A nanobody against the delta subunit of an archaeal 2-oxoglutarate oxidoreductase

This site asks a binder to cover leucine, isoleucine, proline and tyrosine side chains on short helices and loops, while also accommodating nearby charges and exposed backbone. Burying nonpolar surface is generally favorable, but any polar group buried along with it needs a partner to replace the water it loses. The target is the delta subunit of an archaeal 2-oxoglutarate oxidoreductase, and the binder is a nanobody of 120 residues. Nothing here is measured: both the structures and the effects on binding are computed.

Target sequence: MSLNQQTQVSTRGKKSFEVLVIKDRCKECSLCIELCPPKILERDSSYNRFGYRPTRVTDNSKCVGCRICEYACPEFAIFVKEVKQ

Starting nanobody: EVQLAESGGGLVEPGGSLRLSCAASGRGVSFIFLGWGRQAPGKQRELVATILITGQLVYVDSVKGRFTISRDNAKNTVYLQMNSLKPEDTAVYYCNALARGLTGRRYLSWGQGTQVTVSS

The predicted pose of the binder on its target:
Amino acid sequence: MSLNQQTQVSTRGKKSFEVLVIKDRCKECSLCIELCPPKILERDSSYNRFGYRPTRVTDNSKCVGCRICEYACPEFAIFVKEVKQ
Amino acid sequence: EVQLAESGGGLVEPGGSLRLSCAASGRGVSFIFLGWGRQAPGKQRELVATILITGQLVYVDSVKGRFTISRDNAKNTVYLQMNSLKPEDTAVYYCNALARGLTGRRYLSWGQGTQVTVSS
Repeated sequence: MSLNQQTQVSTRGKKSFEVLVIKDRCKECSLCIELCPPKILERDSSYNRFGYRPTRVTDNSKCVGCRICEYACPEFAIFVKEVKQ
Repeated sequence: EVQLAESGGGLVEPGGSLRLSCAASGRGVSFIFLGWGRQAPGKQRELVATILITGQLVYVDSVKGRFTISRDNAKNTVYLQMNSLKPEDTAVYYCNALARGLTGRRYLSWGQGTQVTVSS
């Protein structure tokens, strides 16, 4: 069996990632949106309880797990979690 | 504040190579990441390659295997080795940095850019 993703397909082919947003922490700085390589983050049309439009995830399946958004957020409002399945 | 100085752009034929350099400096900052983005005419600026503070390297798929990011461990100087260049790689290439200042504030900075043109 060549795991079609065995040796030359990274374990990334088996790993999934979830981007989590704590909406009430977000203050609309847009760093995560600007920096996301697969461009899966955007401004929500809704407001959080402090009047900001938080970040929302458009297509979680395209997240590559780089955690750039997490490192960039000054409000600690966005995180990347590996989904173990 | 953060200062970014790029060099190394130019005109090159398809299949050729270029090496970009960026010297990053800033009084009272530490760098969360250093990297390269690019903007082609009529397109949005995209990240190309990044070195995270953890040492992890992040590339967009279109350049994997062709571009290599590295840094000088003694300085905050980052390099982008670009091999097997294609006309689609034509863009202004920007050094970027996310820095954390003394107050904990994050600063996203982009350099002035260096033009890379891949044309026969």

Numbering runs sequentially along each chain and follows no antibody scheme. Each round mutates the template, meaning the best design so far, and is compared with it.

In the starting model, the binder's Ile32 and Phe33 in CDR1 and Leu52 and Val58 in CDR2 cover target Leu35, Cys66, Ile68 and Tyr71. From CDR3, Leu98 meets target Ala72, Leu108 meets target Leu31 and Leu35, and Arg106 hydrogen bonds to the backbone of target Tyr71. The framework also takes part: Leu47 rests on target Leu35 and Pro37, while Arg45 forms a salt bridge, and Trp110 a hydrogen bond, with target Glu34.

Round 1 tests Phe31Tyr/Arg105Tyr, which is predicted to bind far worse. Neither residue, in CDR1 and CDR3 respectively, has a steady contact with the target beforehand, and the variant cannot be placed with confidence. The contacts do not explain the loss, and the template stays.

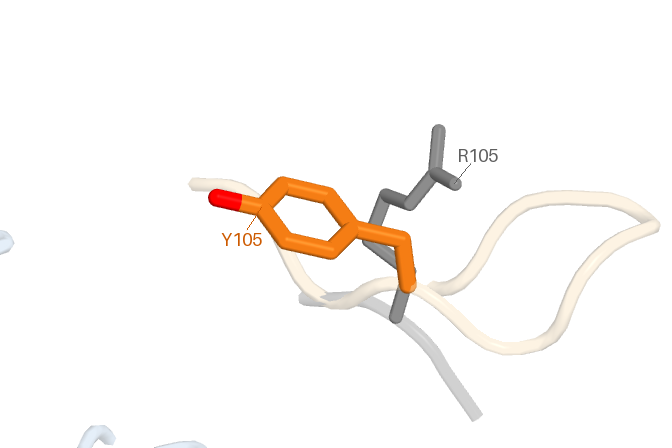
Arg105Tyr laid onto the template's pose, with no target residue near enough to draw; in close-ups the old side chain is gray, the new one orange and target residues blue. The close-ups each come from a single predicted structure, whose polar contacts are dashed; only those that persist from model to model count as bonds in the text.

In round 2, Phe33Tyr/Leu52Glu/Thr54Ala is predicted to weaken binding. In the template, binder Phe33 lies against target Leu35 and Ile68, Leu52 lies against target Ile68 and Tyr71, and Thr54 only grazes that tyrosine. The variant has no reliable pose. Adding a hydroxyl and a carboxylate beside the target's isoleucine plausibly makes this patch costly to bury, though the three effects cannot be separated.

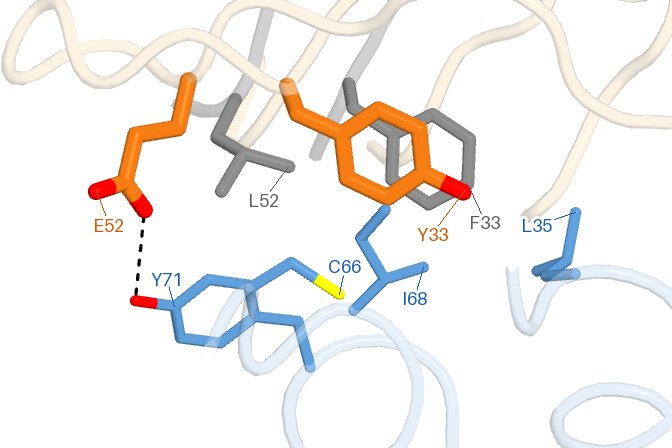
Phe33Tyr and Leu52Glu with target Leu35, Cys66, Ile68 and Tyr71.

Round 3, Val58Met/Leu98Val, leaves predicted binding about the same. Methionine at binder position 58 keeps the valine's contact with target Cys66 but trades Ile68 for Pro37. The shorter Val98 gives up target Ala72 and only brushes Leu35. Both replacements are nonpolar, which may be why the rearrangement is tolerated, but neither is kept.

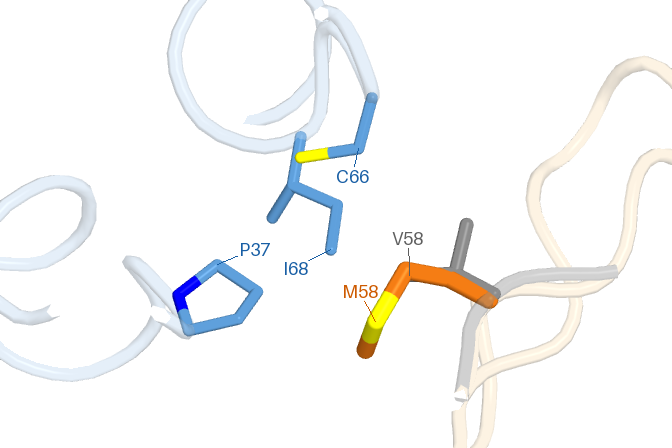
Val58Met with target Pro37, Cys66 and Ile68.

Leu52Asp/Arg106Ser/Leu108Arg, in round 4, is predicted to bind much worse, and no dependable pose emerges. Charges replace the binder leucine that covered target Ile68 and Tyr71 and the one that covered target Leu31 and Leu35. Serine is also probably too short to copy Arg106, which reached the target's Tyr71 backbone and lay along Ala72 and Pro74. Any of these changes could account for the loss.

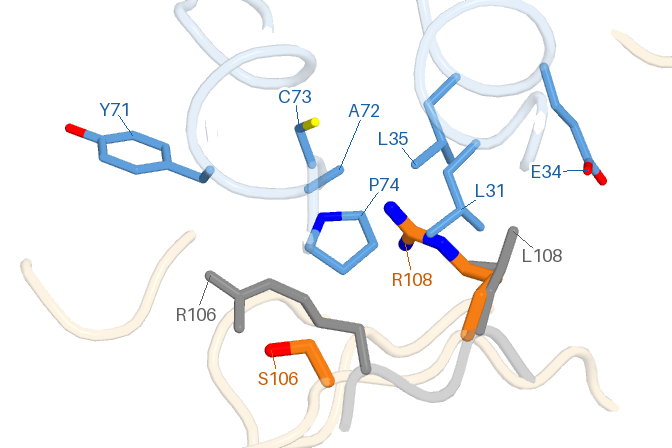
Arg106Ser and Leu108Arg laid onto the template's pose, near target Leu31, Glu34, Leu35 and Tyr71 to Pro74.

Round 5 tries Leu52Lys/Leu108Glu, and binding is predicted to weaken sharply. The same two binder leucines now carry charges opposite to those of round 4, and again the complex cannot be modelled confidently. Since reversing the signs does not help, the likely trouble is placing any charge against these nonpolar target surfaces.

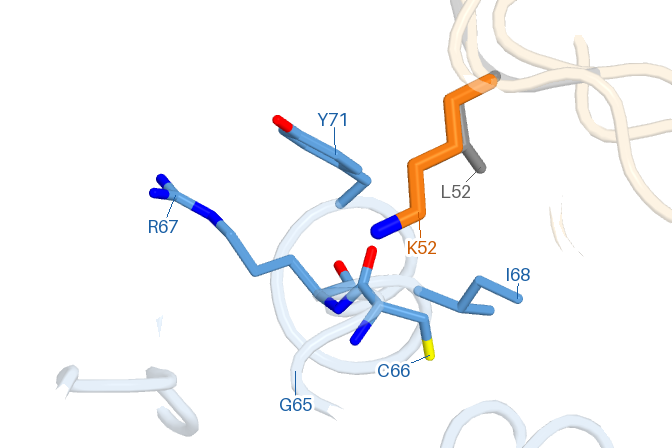
Leu52Lys laid onto the template's pose, near target Gly65 to Ile68 and Tyr71.

With Gln56Met/Leu108Phe in round 6, the nanobody is predicted to bind far better. Binder Gln56 in CDR2 only skimmed target Gly65 and Cys66, whereas methionine packs against Cys66. Phe108 keeps the leucine's partners, target Leu31 and Leu35, and offers them a broader face. Elsewhere, binder Glu46 gains a salt bridge with target Lys39 and Phe33 reaches target Ala72, while Val58 loses target Cys66. Fuller nonpolar coverage is a reasonable explanation, although neither mutation can be credited alone. This variant becomes the template.

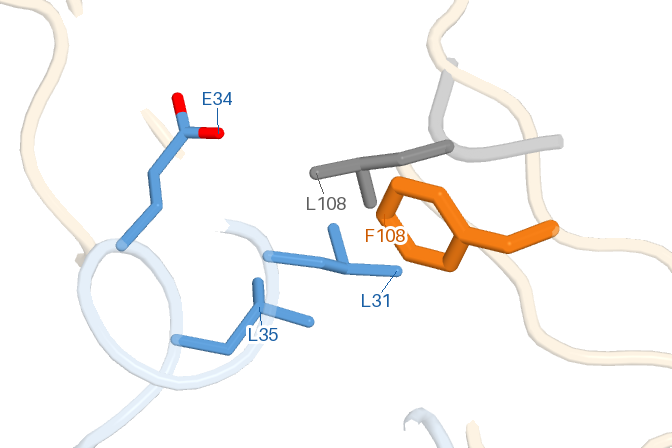
Leu108Phe with target Leu31, Glu34 and Leu35.

Round 7 brings Leu52Phe/Asn96Leu/Gly101Thr, which is predicted to strengthen binding. Phe52 contacts target Ile68 and Tyr71 as the leucine did, now with a ring that may fit them more fully. In CDR3, position 96 still only grazes target Leu35, and position 101 remains without a steady partner. Binder Leu47 gains a backbone-to-backbone hydrogen bond with target Glu34, Glu46 packs against target Lys39, and Val58 picks up target Ile68. In exchange, binder Ile32 lets go of target Tyr71, and Phe33 of target Leu35 and Ala72. All three mutations are carried forward, with their individual shares unknown.

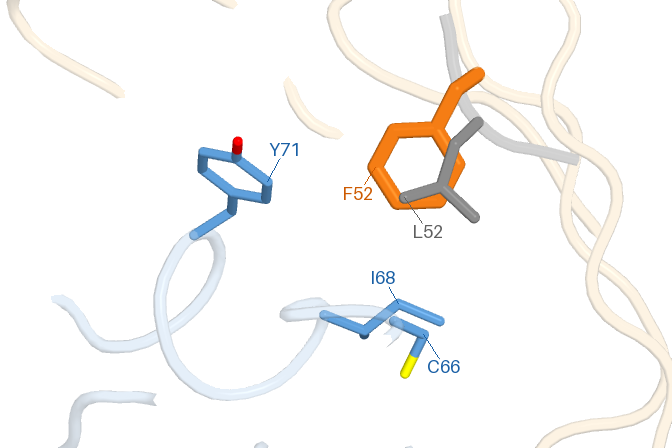
Leu52Phe with target Cys66, Ile68 and Tyr71.

For Phe33Leu/Phe108His, round 8, the prediction is much weaker binding. Leu33 still touches target Ile68, but His108 holds only target Leu31 and no longer Leu35. Binder Leu96 now packs against that leucine, while Glu46 loses its pairing with target Lys39. A smaller, more polar ring probably suits the target's leucines poorly, and shrinking position 33 may add to the cost.

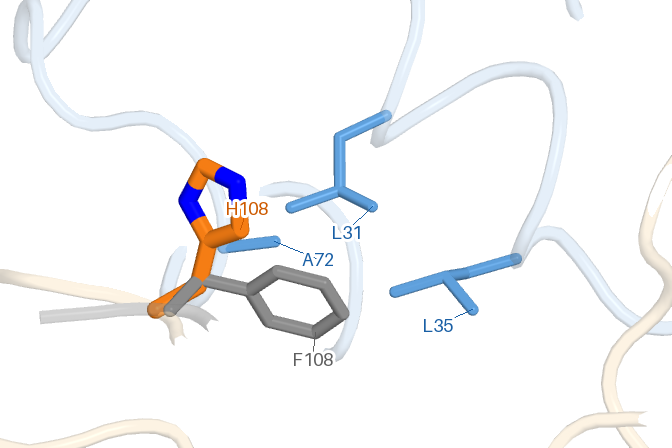
Phe108His with target Leu31, Leu35 and Ala72.

Round 9, Phe33Tyr/Leu98Ile, is also predicted to bind far worse. Locally, the contacts look richer. Tyr33 keeps target Ile68, adds Tyr71 and hydrogen bonds to the Cys66 backbone, and Ile98 adds target Ala72 to the leucine's contact with Tyr71. Binder Ile32 regains target Tyr71 as well. However, the framework loses both the salt bridge to target Lys39 and the backbone bond to target Glu34. The new contacts may come at the price of shifting the binder, so the template is unchanged.

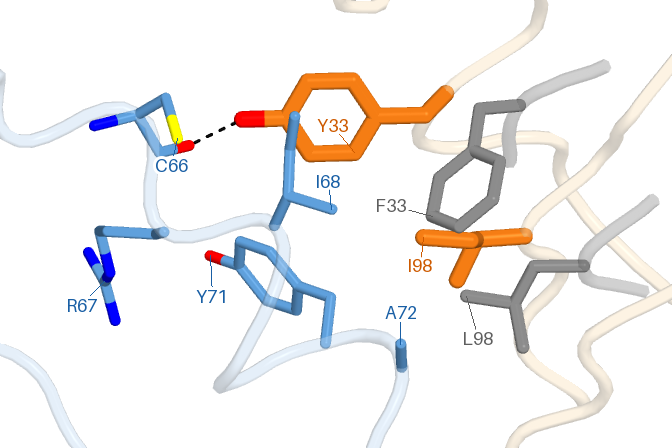
Phe33Tyr and Leu98Ile with target Cys66, Arg67, Ile68, Tyr71 and Ala72.

In round 10, Phe52Tyr/Arg106Ser is predicted to weaken binding greatly. Tyr52 retains target Ile68 and Tyr71 and adds a hydrogen bond to the Cys66 backbone. Ser106, though, scarcely reaches target Tyr71, where the arginine bonded to the backbone and packed against both that residue and Phe76. Losing this long side chain is the most visible cost, but the hydroxyl at 52 may contribute.

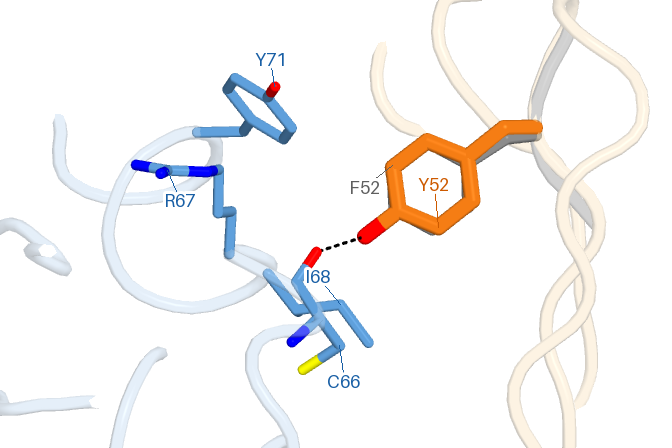
Phe52Tyr with target Cys66, Arg67, Ile68 and Tyr71.

Round 11 tests Phe52Tyr/Val58Leu, which is predicted to bind worse. Tyr52 again bonds to the backbone of target Cys66, this time without packing against Ile68 or Tyr71. Leu58 keeps target Pro37 and Cys66 but also loses Ile68. Binder Phe33 picks up target Tyr71 and Gln44 meets target Glu34, while Glu46 loosens against target Lys39. With Arg106 left in place, the result suggests that the new hydrogen bond does not repay the reduced cover over the target's isoleucine.

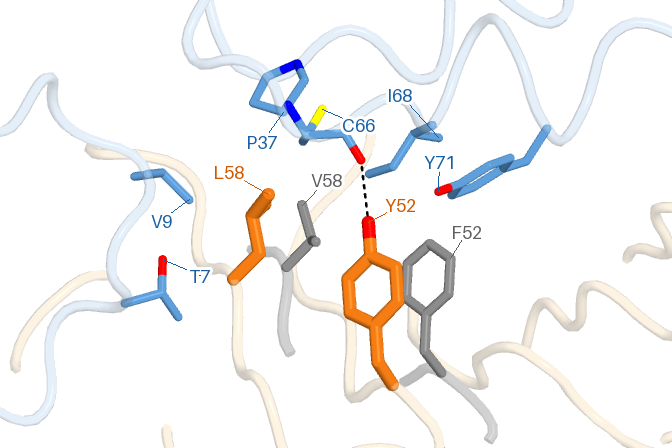
Val58Leu and Phe52Tyr with target Thr7, Val9, Pro37, Cys66, Ile68 and Tyr71.

Much weaker binding is predicted for Phe33Pro/Val58Leu in round 12. The original binder residues both touch target Ile68, with Val58 also spanning Pro37 and Cys66, and the variant has no trustworthy pose. Proline removes the aromatic ring and constrains the CDR1 backbone. It is the likelier cause, since Leu58 was compatible with a pose in round 11.

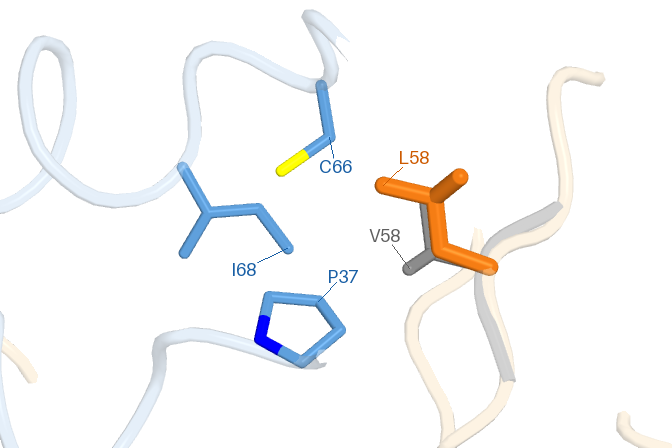
Val58Leu laid onto the template's pose, near target Pro37, Cys66 and Ile68.

Round 13 introduces Phe33Ile/Val58Phe, and the design is predicted to bind worse. Ile33 leaves target Ile68 and makes only glancing contact with Tyr71. Phe58 keeps the valine's partners and extends to target Val64, yet the framework's links to target Lys39 and the Glu34 backbone disappear. Extra bulk at 58 apparently does not make up for these losses, and it may help cause them.

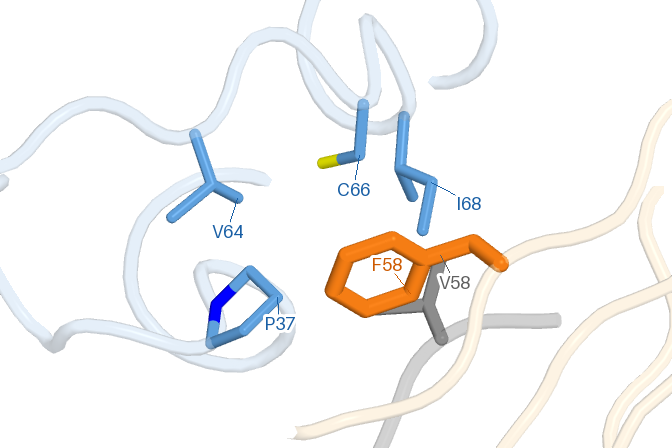
Val58Phe with target Pro37, Val64, Cys66 and Ile68.

Phe33Met/Phe52Leu, in round 14, is predicted to weaken binding. Met33 maintains contact with target Ile68, but the restored Leu52 touches only target Tyr71. Binder Trp110 gains packing against target Glu34, and Glu46 loses packing against target Lys39. Both replacements are hydrophobic, so the loss hints that the shape of the rings matters too.

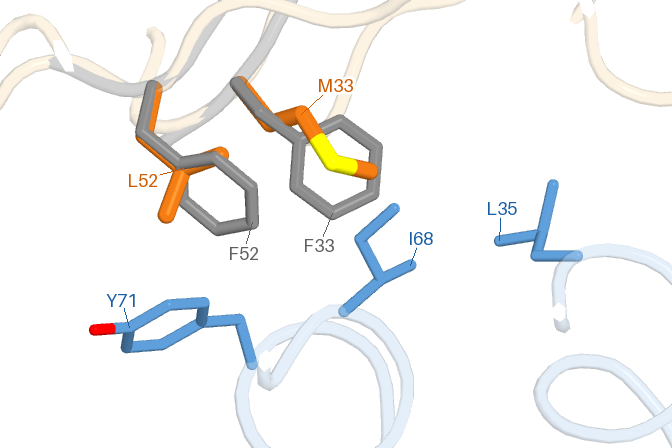
Phe52Leu and Phe33Met with target Leu35, Ile68 and Tyr71, the template laid onto the new pose.

Round 15 combines Leu34Met/Met56Arg/Leu96Asn and is predicted to bind worse. Binder position 34, in CDR1, has no steady target contact either way, and position 96 still just brushes target Leu35. Arg56 keeps the packing against target Cys66 and adds hydrogen bonds to the backbone of Gly65 and Cys66. Binder Ile32 and Trp110 gain contacts, but Leu47 loses its backbone bond to target Glu34 and Glu46 its packing against target Lys39. The arginine's bonds may not cover the cost of stripping water from its charge, though the other mutations could be responsible.

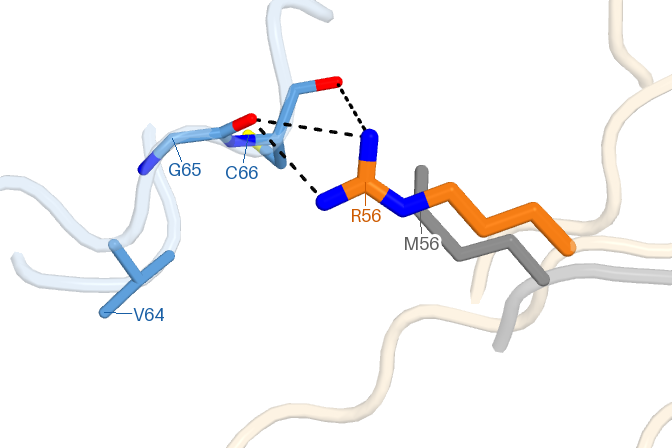
Met56Arg with target Val64, Gly65 and Cys66.

In round 16, Phe31Tyr/Leu34Met is predicted to strengthen binding, and it becomes the template. Neither CDR1 residue has a steady target contact before or after, so an effect on the loop's shape is only a guess. Each mutation appeared earlier in a variant predicted to bind worse, a reminder that a combination's outcome is not a verdict on each member.

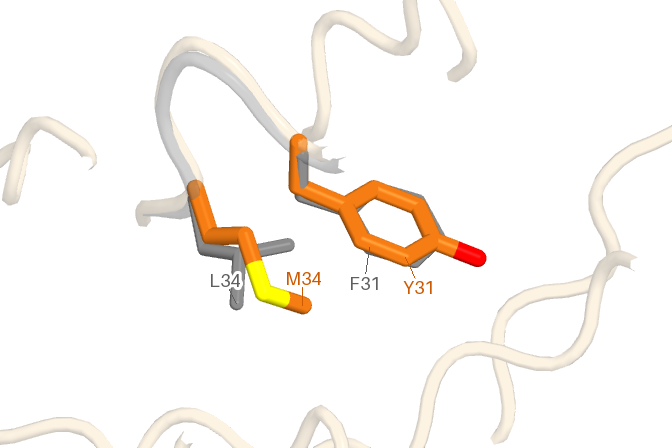
Phe31Tyr and Leu34Met, with no target residue near enough to draw.

The best design overall is that of round 16, carrying Phe31Tyr/Leu34Met/Leu52Phe/Gln56Met/Asn96Leu/Gly101Thr/Leu108Phe. It is predicted to bind far better than the starting nanobody, and its modelled interface is moderately confident.

Final nanobody: EVQLAESGGGLVEPGGSLRLSCAASGRGVSYIFMGWGRQAPGKQRELVATIFITGMLVYVDSVKGRFTISRDNAKNTVYLQMNSLKPEDTAVYYCLALARTLTGRRYFSWGQGTQVTVSS

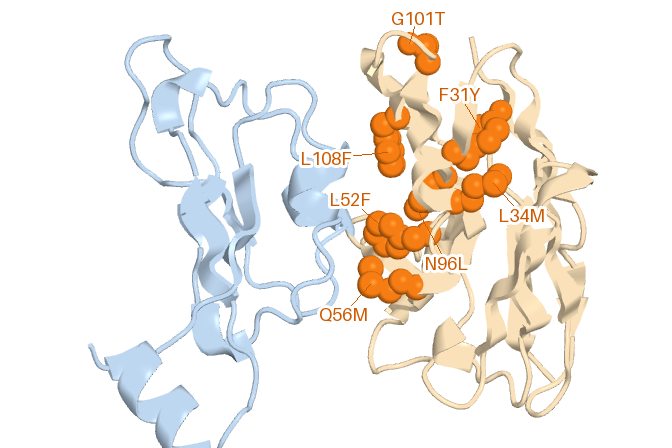
The whole final complex, with the target pale blue, the binder pale orange and side chains that differ from the start as orange spheres.

For this target, the predictions favor broad nonpolar cover. On the binder, that means phenylalanines at 33 and 52 over target Ile68, with Phe52, Ile32 and Leu98 around target Tyr71, and a phenylalanine at 108 over target Leu31 and Leu35. Methionine at 56 suits target Cys66, and valine at 58 suffices to span target Pro37, Cys66 and Ile68.

The favored designs also keep their polar anchors. Binder Arg106 reaches the backbone of target Tyr71 and Cys73, Arg45 and Glu46 pair with target Glu34 and Lys39, and Leu47 bonds to the target's Glu34 backbone while covering Leu35 and Pro37. Because the mutations came in combinations, the cautions are inferences: avoid charges at binder positions 52 and 108, histidine at 108, replacing Phe33 and shortening Arg106. No variant that gained a hydrogen bond to the target's Cys66 backbone, through tyrosine at 33 or 52 or arginine at 56, is predicted to bind better.